Scientist: The target is a bacterial plasmid pRiA4b Orf3-like domain-containing protein, possibly just one domain of it: MKPTKSTKTAKSAKQTKTANSSPKHSPPDTIADRPSNPAAMPPTNGLYTLDVFILDGPVTEDFVEENPEISRRIEIQGNQTLADFHKILFKAFDREEDHLYEFQIGGQGPNDPEAKRYGLPQSASRRRAKSPPVQDVASTPIASLGLSVDDAFGYWFDFGDDWWHQVNVMSISQPEPNTQYPRITQRVGASPPQYADFG

The starting design is an 81-residue minibinder: MSPTLKDRAREYFEETGADPEEYRRYLKAMRNDEDDETARFRLELELEKMSPEEREATLRRRRERRERGGYLDEAFREIIE

Computed backbone of the complex, before any changes:
């Protein structure tokens, strides 16, 4: 007779991080300690919390002295796209004129040839040059990128003025009910003017 | 203390493990477009939609930025020193 030990993948109960969520109506689910199991859509519906920092761009020295960190925290679901992410970033940094942009995942720095590039269809248009492939942001869900907590990637906005950002994956969690995403949950530093005047 | 833009650039550079000399070449190519056909094509896409006045302003801002250097470029110098 041998003891059978069941493989209990008890996901250690992780606290929900929802800071001070107010109880939005509807009766809560009191059985919460178990794993949710609707095989319907678990991984594609995760909530990504992303910190986005300006690394380089047309800012003045005075602006940087007054704003030594310029960053935004965004919550976005895995089934939303990189195009949706651009849209909320445009709002989060108070930009007024849209431009072309590109996300770069898997590289060691801006324009690393090893990175996968995601941008607008115009950037993929080629006549003769051998360019790295560019995948369409509008058809790329966040969950398809293979991101894990602590990963970082690049965001290049405006190929003329070169706004470079780093995106850090801070957590992947469950979305809150009755909440619209993407949303901005923290702002550090003022937004720089979109077009600098270096005087 | 909160990190500065220079601290963020240094962190990104050090965490990625990039070769400092290769990374500096990428920054120069991105700003000058001389050694990166893809970056030149992207700049041309932006400029194509602009009025002549907007295009001139954009190119002037690009020259001014290159003359001053960027915060990533400053962090790169501090790292290799």
């Amino acid at each position: 007779m041998k003891p059978t030990k069941s493989t209990k993948t008890a996901k250690s109960a992780k606290q929900t991080k929802t800071a001070n969520s107010s109880p939005k109506h509807s009766p809560p689910d009191t059985i919460a300690d178990r794993p949710s199991n609707p095989a319907a859509m678990p991984p594609t519906n995760g909530l990504y919390t992303l910190d986005v920092f300006i690394l380089d761009g047309p800012v003045t020295e005075d602006f940087v002295e007054e704003n030594p960190e310029i960053s935004r925290r965004i919550e976005i679901q895995g089934n939303q796209t990189l195009a949706d992410f651009h849209k909320i970033l445009f709002k989060a940094f108070d930009r007024e004129e849209d431009h072309l942009y590109e996300f770069q995942i898997g590289g060691q720095g801006p324009n690393d040839p090893e990175a996968k590039r995601y941008g607008l269809p115009q950037s993929a248009s080629r006549r003769r040059a051998k360019s790295p492939p560019v995948q369409d942001v509008a058809s790329t869900p966040i969950a398809s990128l293979g991101l894990s907590v602590d990963d970082a990637f690049g965001y290049w906005f405006d190929f003329g003025d070169d706004w470079w950002h780093q995106v850090n994956v801070m957590s992947i969690s469950q979305p809150e009910p009755n909440t619209q995403y993407p949303r901005i949950t923290q702002r550090v530093g003022a937004s720089p003017p979109q077009y600098a005047d270096f005087g | 203390m909160s990190p500065t833009l220079k601290d963020r650039a240094r962190e990104y550079f050090e965490e990625t493990g990039a070769d400092p000399e290769e990374y500096r070449r990428y920054l120069k190519a991105m700003r000058n477009d001389e050694d990166d056909e893809t970056a030149r094509f992207r700049l041309e896409l932006e400029l194509e939609k602009m009025s002549p006045e907007e295009r001139e302003a954009t190119l002037r801002r690009r020259r001014e930025r290159r003359e001053r250097g960027g915060y990533l470029d400053e962090a790169f110098r501090e790292i290799i020193e």

Where does it sit?

Colleague: Mostly across strands and loops, where the target's aromatic Phe53, Trp156, Phe159 and Trp164 mix with its acidic Asp56, Asp161 and Asp162. Every structure and binding outcome here is computed, not measured.

Scientist: Does E46I reduce the binder's predicted hold?

Colleague: Yes, greatly, so the start stays. Binder Glu46, in helix 3, hydrogen-bonds to target His99 and the Leu100 backbone. Isoleucine's side chain cannot make those bonds, which may be why this candidate finds no reliable placement.

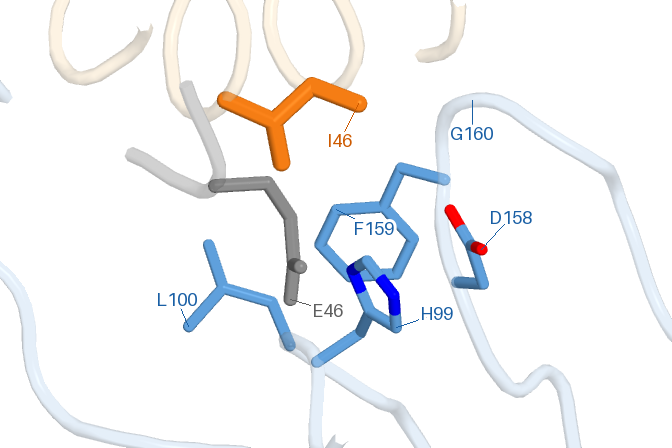
E46I near target His99, Leu100 and Phe159, with the old side chain gray, the new orange and target residues blue. These views use one predicted model apiece and draw its polar contacts as dashes; the text goes by what most predictions agree on, which may be fewer bonds.

Scientist: Up, down or flat: predicted binding after R68Q?

Colleague: Flat, so it is dropped. The binder shifts, but glutamine in this loop rests against target Phe198 as arginine does, suggesting that the charge is dispensable.

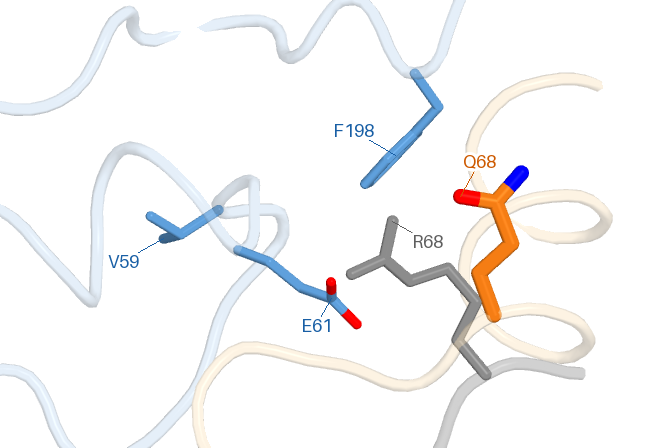
R68Q near target Glu61 and Phe198.

Scientist: Is Y26R expected to bind more tightly or more loosely than the best design so far?

Colleague: Far more tightly, and it is kept. In binder helix 2, tyrosine only grazes target Pro110. Arginine lies along target Gly109, Pro110 and Asp112 and hydrogen-bonds to the Asn111 backbone. Its reach and positive charge probably suit this acid-bearing loop. Binder Tyr23 and Leu27 also gain contacts, though helices 3 and 4 lose some.

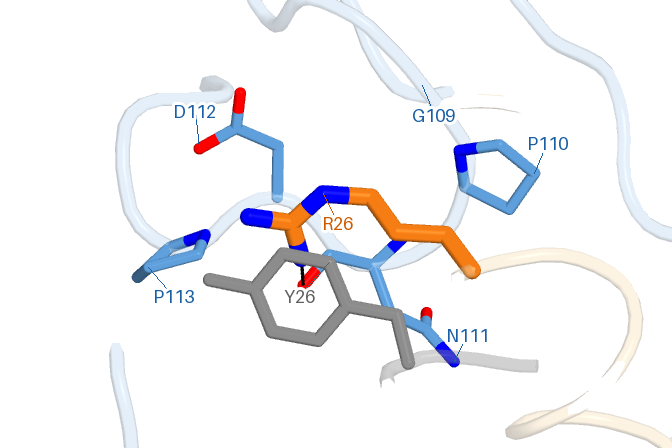
Y26R near target Gly109, Pro110, Asn111 and Asp112.

Scientist: How would Y12F/A39G change the interaction?

Colleague: No real change is predicted, and neither is kept. Either ring at binder position 12, in helix 1, meets target Ala152 and Gln166, so the hydroxyl seems unnecessary. Binder Ala39, in helix 3, has only faint contacts for glycine to lose.

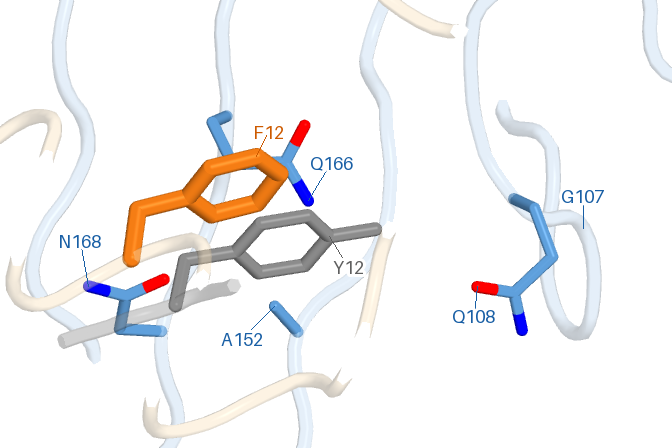
Y12F near target Ala152 and Gln166.

Scientist: Does A9L/F41E loosen the modelled hold?

Colleague: No, it is predicted to become firmer, and both carry forward. In binder helix 1, Leu9 reaches target Leu55, where alanine has no steady contact. In helix 3, Glu41 replaces a now disengaged phenylalanine and hydrogen-bonds to target Ser131. The hydrophobic contact, the polar one or both could be responsible.

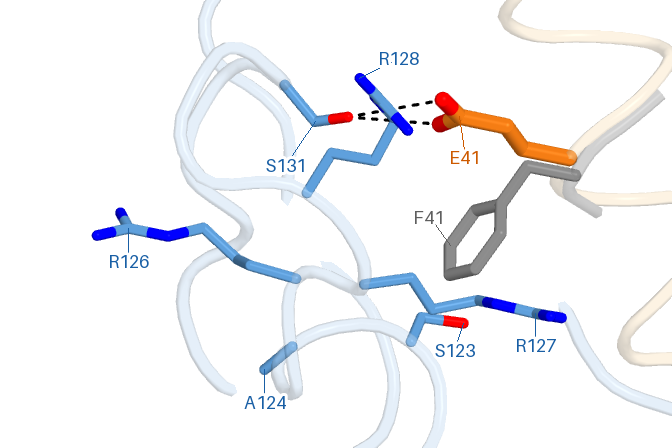
F41E near target Arg127, Arg128 and Ser131.

Scientist: Is computed binding up, down or flat after R65T/R68Y?

Colleague: Flat, so both arginines stay. In binder helix 4, Thr65 still touches target Pro58 but gives up a salt bridge to Asp162 and a hydrogen bond to the Asp161 backbone. Binder Tyr68 stays against target Phe198 without bonding to its backbone. The contacts don't explain why these losses cost so little.

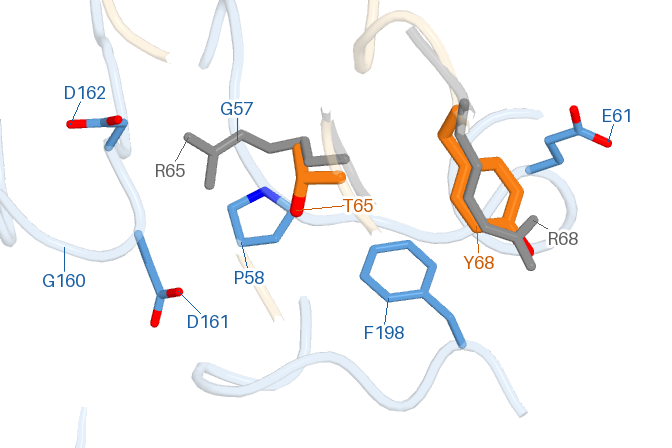
R65T/R68Y near target Pro58, Asp162 and Phe198.

Scientist: Would R31T/E48M bind more tightly or more loosely?

Colleague: Neither; predicted binding is similar, and the pair is dropped. Binder position 31, in helix 2, trades a salt bridge with target Asp56 for contact with Asp162. Position 48, in helix 3, loses its bridge to target Arg127. Such charge pairs may add little where water competes for them.

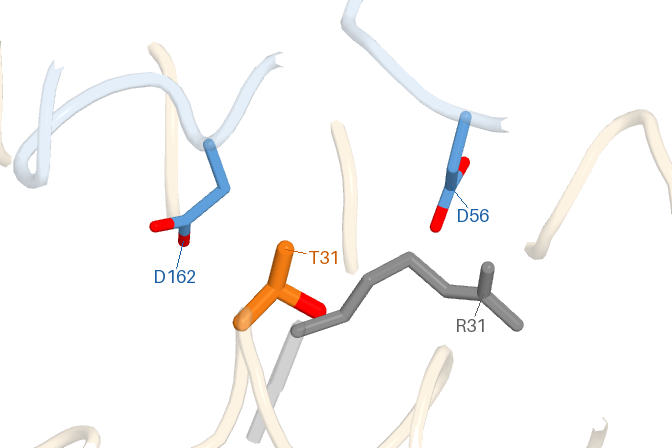
R31T near target Asp56 and Asp162.

Scientist: What would D36S/R42M do to the interaction?

Colleague: Little, by prediction, so neither stays. Binder loop position 36 loses touch with target Asn111. In helix 3, Met42 gives up the salt bridge to target Glu102 but still packs against Trp156 and Phe159. Removing a positive charge beside target Arg117 may compensate.

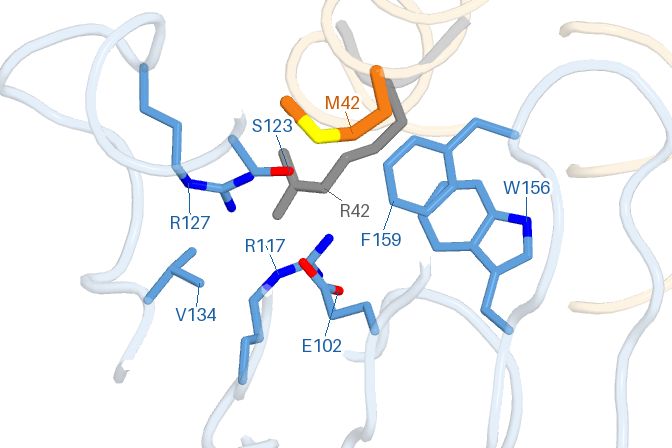
R42M near target Glu102, Arg117, Trp156 and Phe159.

Scientist: Does E37Y weaken the hold?

Colleague: No, the predicted hold is much the same, and glutamate stays. This helix 3 position skims target Arg128 before, and Lys130 and Ser131 after, apparently offering a ring little to settle against.

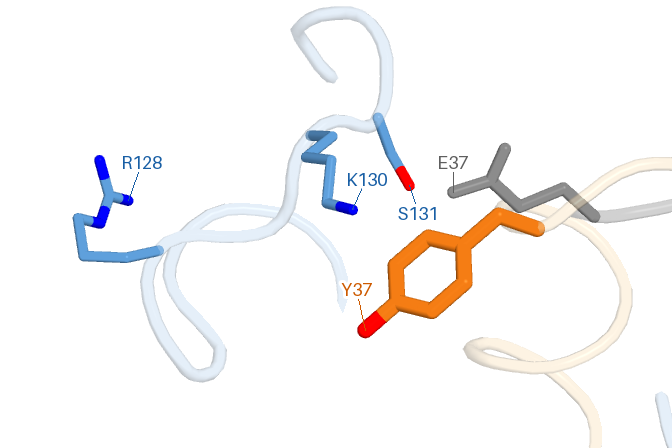
E37Y near target Arg128, Lys130 and Ser131.

Scientist: Up, down or flat for Y12W?

Colleague: Predicted flat, so tyrosine stays. It now only brushes target Gln166 and Asn168, whereas the larger tryptophan reaches target Phe53. That aromatic contact brings no evident benefit.

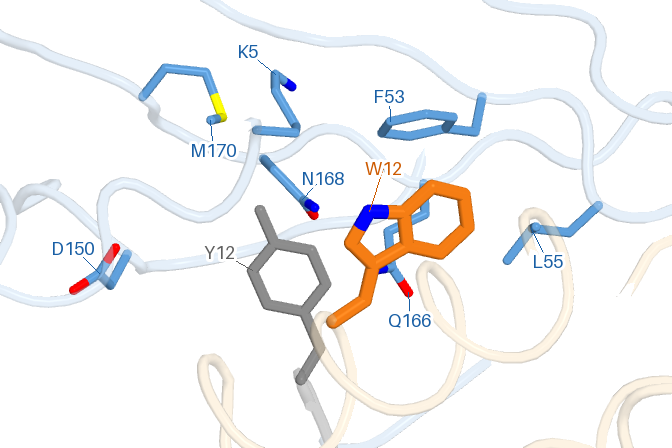
Y12W near target Phe53, Gln166 and Asn168.

Scientist: Is E11A modelled as tighter or looser?

Colleague: Neither, and it is left out. This helix 1 position makes no lasting target contact with either side chain.

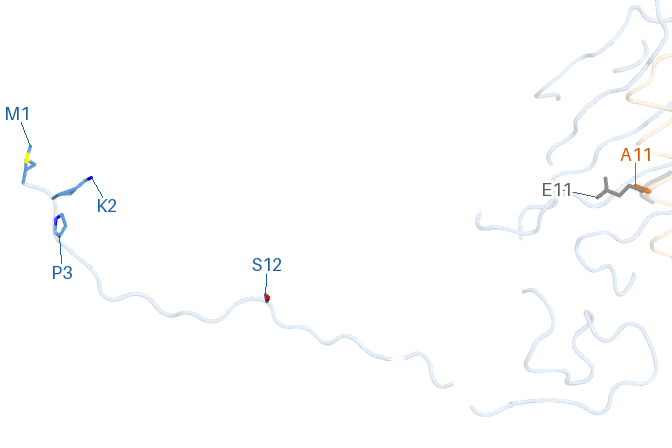
E11A with target Met1, Lys2 and Pro3.

Scientist: How would E11A/L27I affect binding?

Colleague: It is expected to stay level, so neither is adopted. Binder Ala11 again has no partner. In helix 2, Ile27 keeps leucine's contacts with target Asp56 and Pro110 but loses Trp164, a change of branching that seems tolerated.

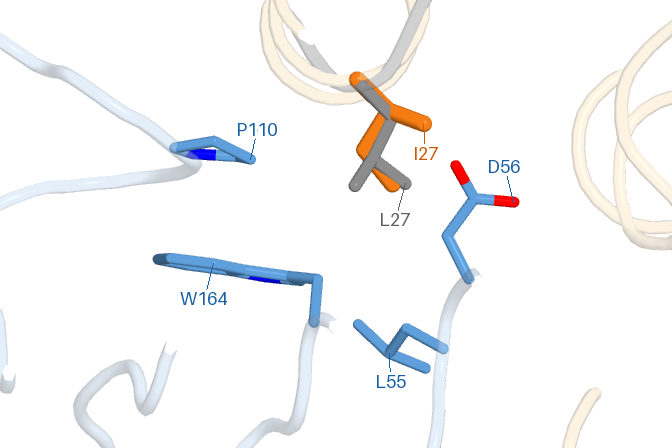
L27I near target Asp56, Pro110 and Trp164.

Scientist: Does M30I/L72A reduce the hold?

Colleague: No, the computed hold is firmer, making this the best design so far. In binder helix 2, Ile30 keeps methionine's contacts with target Asp162 and Trp164 but loses Pro110 and Trp156. In helix 5, Ala72 largely withdraws from target Leu55. Elsewhere, binder Arg8 gains contact with target Asp51, and binder Tyr71 bonds to the target's Ile70 backbone. Shorter side chains may let the binder seat better, but neither mutation can be credited alone.

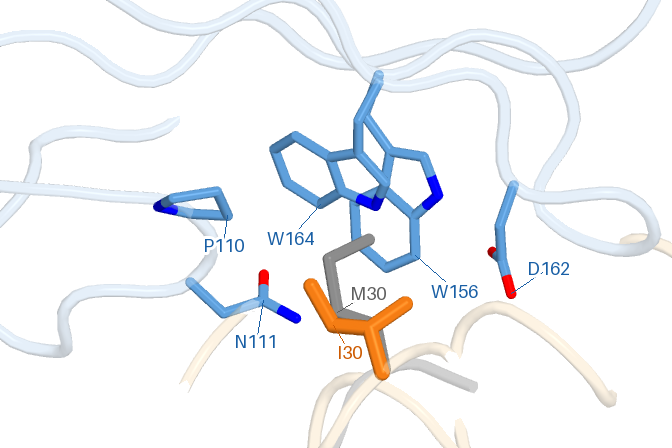
M30I near target Pro110, Asp162 and Trp164.

Scientist: Does predicted binding go up, down or stay flat with R42L?

Colleague: Flat, so arginine stays. Like methionine, leucine forfeits the bridge to target Glu102, touches Arg127 and still covers Trp156 and Phe159. Packing against those rings, common to all three side chains, may matter more than charge.

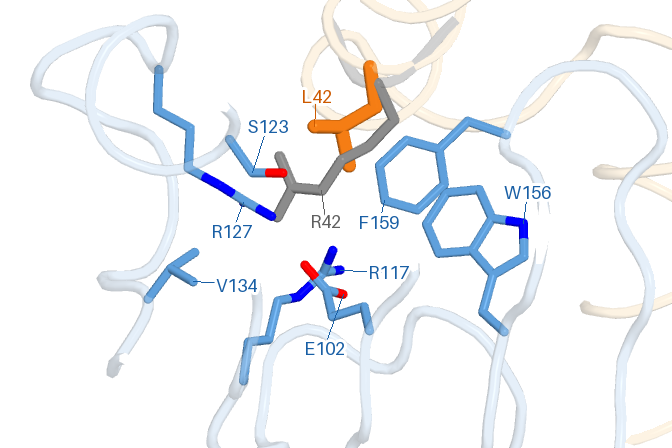
R42L near target Glu102, Trp156 and Phe159.

Scientist: Would R68Y alone bind more tightly or more loosely?

Colleague: About as well, by prediction, and it isn't kept. Tyrosine loses the hydrogen bond to the target's Phe198 backbone but lies against Phe198 and Glu61. This loop position appears permissive.

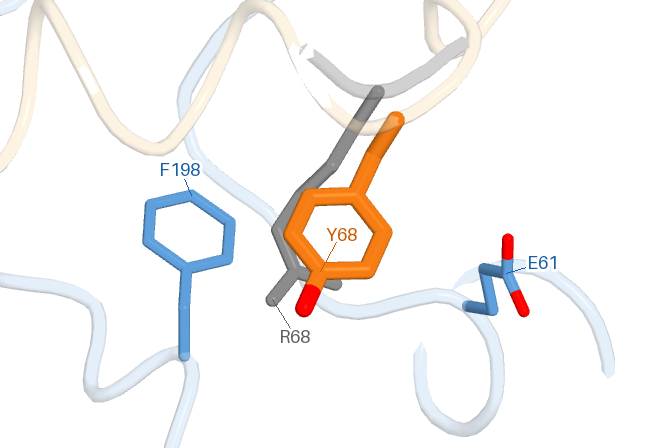
R68Y near target Glu61 and Phe198.

Scientist: How would Y71F change the interaction?

Colleague: Hardly at all in the prediction, so tyrosine remains. This binder loop residue loses hydrogen bonds to the backbones of target Asn67 and Ile70, yet its ring still nestles among Ile54, Leu55, Val59, Val64 and Ile70. Hydrophobic packing probably does most of its work.

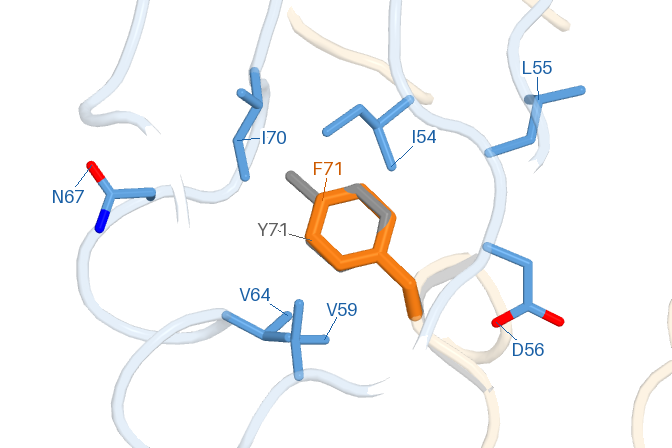
Y71F near target Leu55, Val59, Val64 and Ile70.

Scientist: Does L9Q/I30K lessen the predicted hold?

Colleague: Yes, sharply, and both are discarded. Binder Gln9 swaps leucine's light contacts with target Phe53, Leu55 and Gln166 for a glancing one with Glu69. Binder Lys30 leaves target Asp162 and Trp164. The binder shifts, and its Arg8 and Tyr12 lose packing. Polar side chains probably suit these largely hydrophobic spots poorly, though the two effects can't be separated.

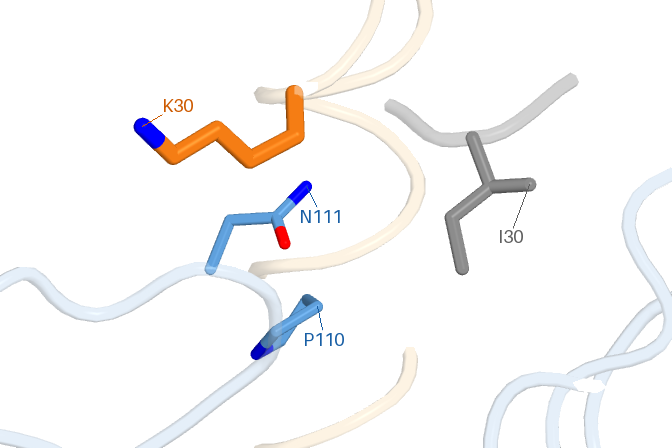
I30K near target Pro110 and Asn111, with the old binder laid onto the new pose.

Scientist: Which design ranks highest overall?

Colleague: The one carrying A9L/Y26R/M30I/F41E/L72A, predicted to bind far better than the start, with a confidently modelled interface: MSPTLKDRLREYFEETGADPEEYRRRLKAIRNDEDDETARERLELELEKMSPEEREATLRRRRERRERGGYADEAFREIIE

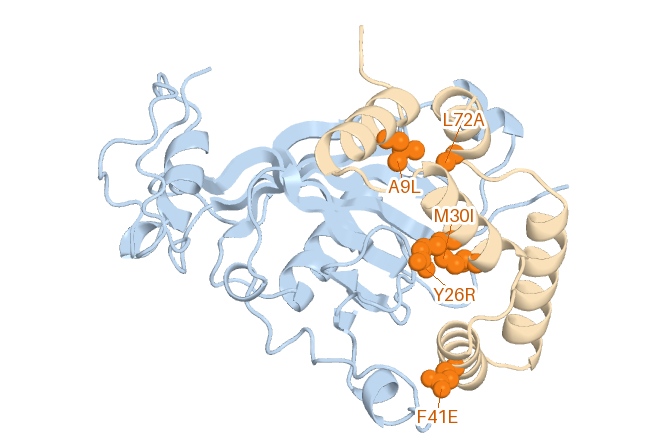
The final complex, target pale blue and binder pale orange, with side chains that differ from the start as orange spheres.

Scientist: What does this target want from a binder?

Colleague: The predictions most clearly favor glutamate at binder position 46, hydrogen-bonding to target His99 and the Leu100 backbone, and arginine at 26, along the target's Gly109 to Asp112 loop. They also favor binder Leu9 with Glu41, and Ile30 with a small Ala72, though only as pairs. At binder position 71, either tyrosine or phenylalanine serves the hydrophobic patch. Position 42 accepts arginine, methionine or leucine against target Trp156 and Phe159, and 68 accepts varied side chains against target Phe198.

Changes tried at binder positions 11, 12 and 37 offer little, and several salt bridges appear expendable. What the predictions warn against is replacing binder Glu46 with a hydrophobic residue like isoleucine, or making positions 9 and 30 polar together.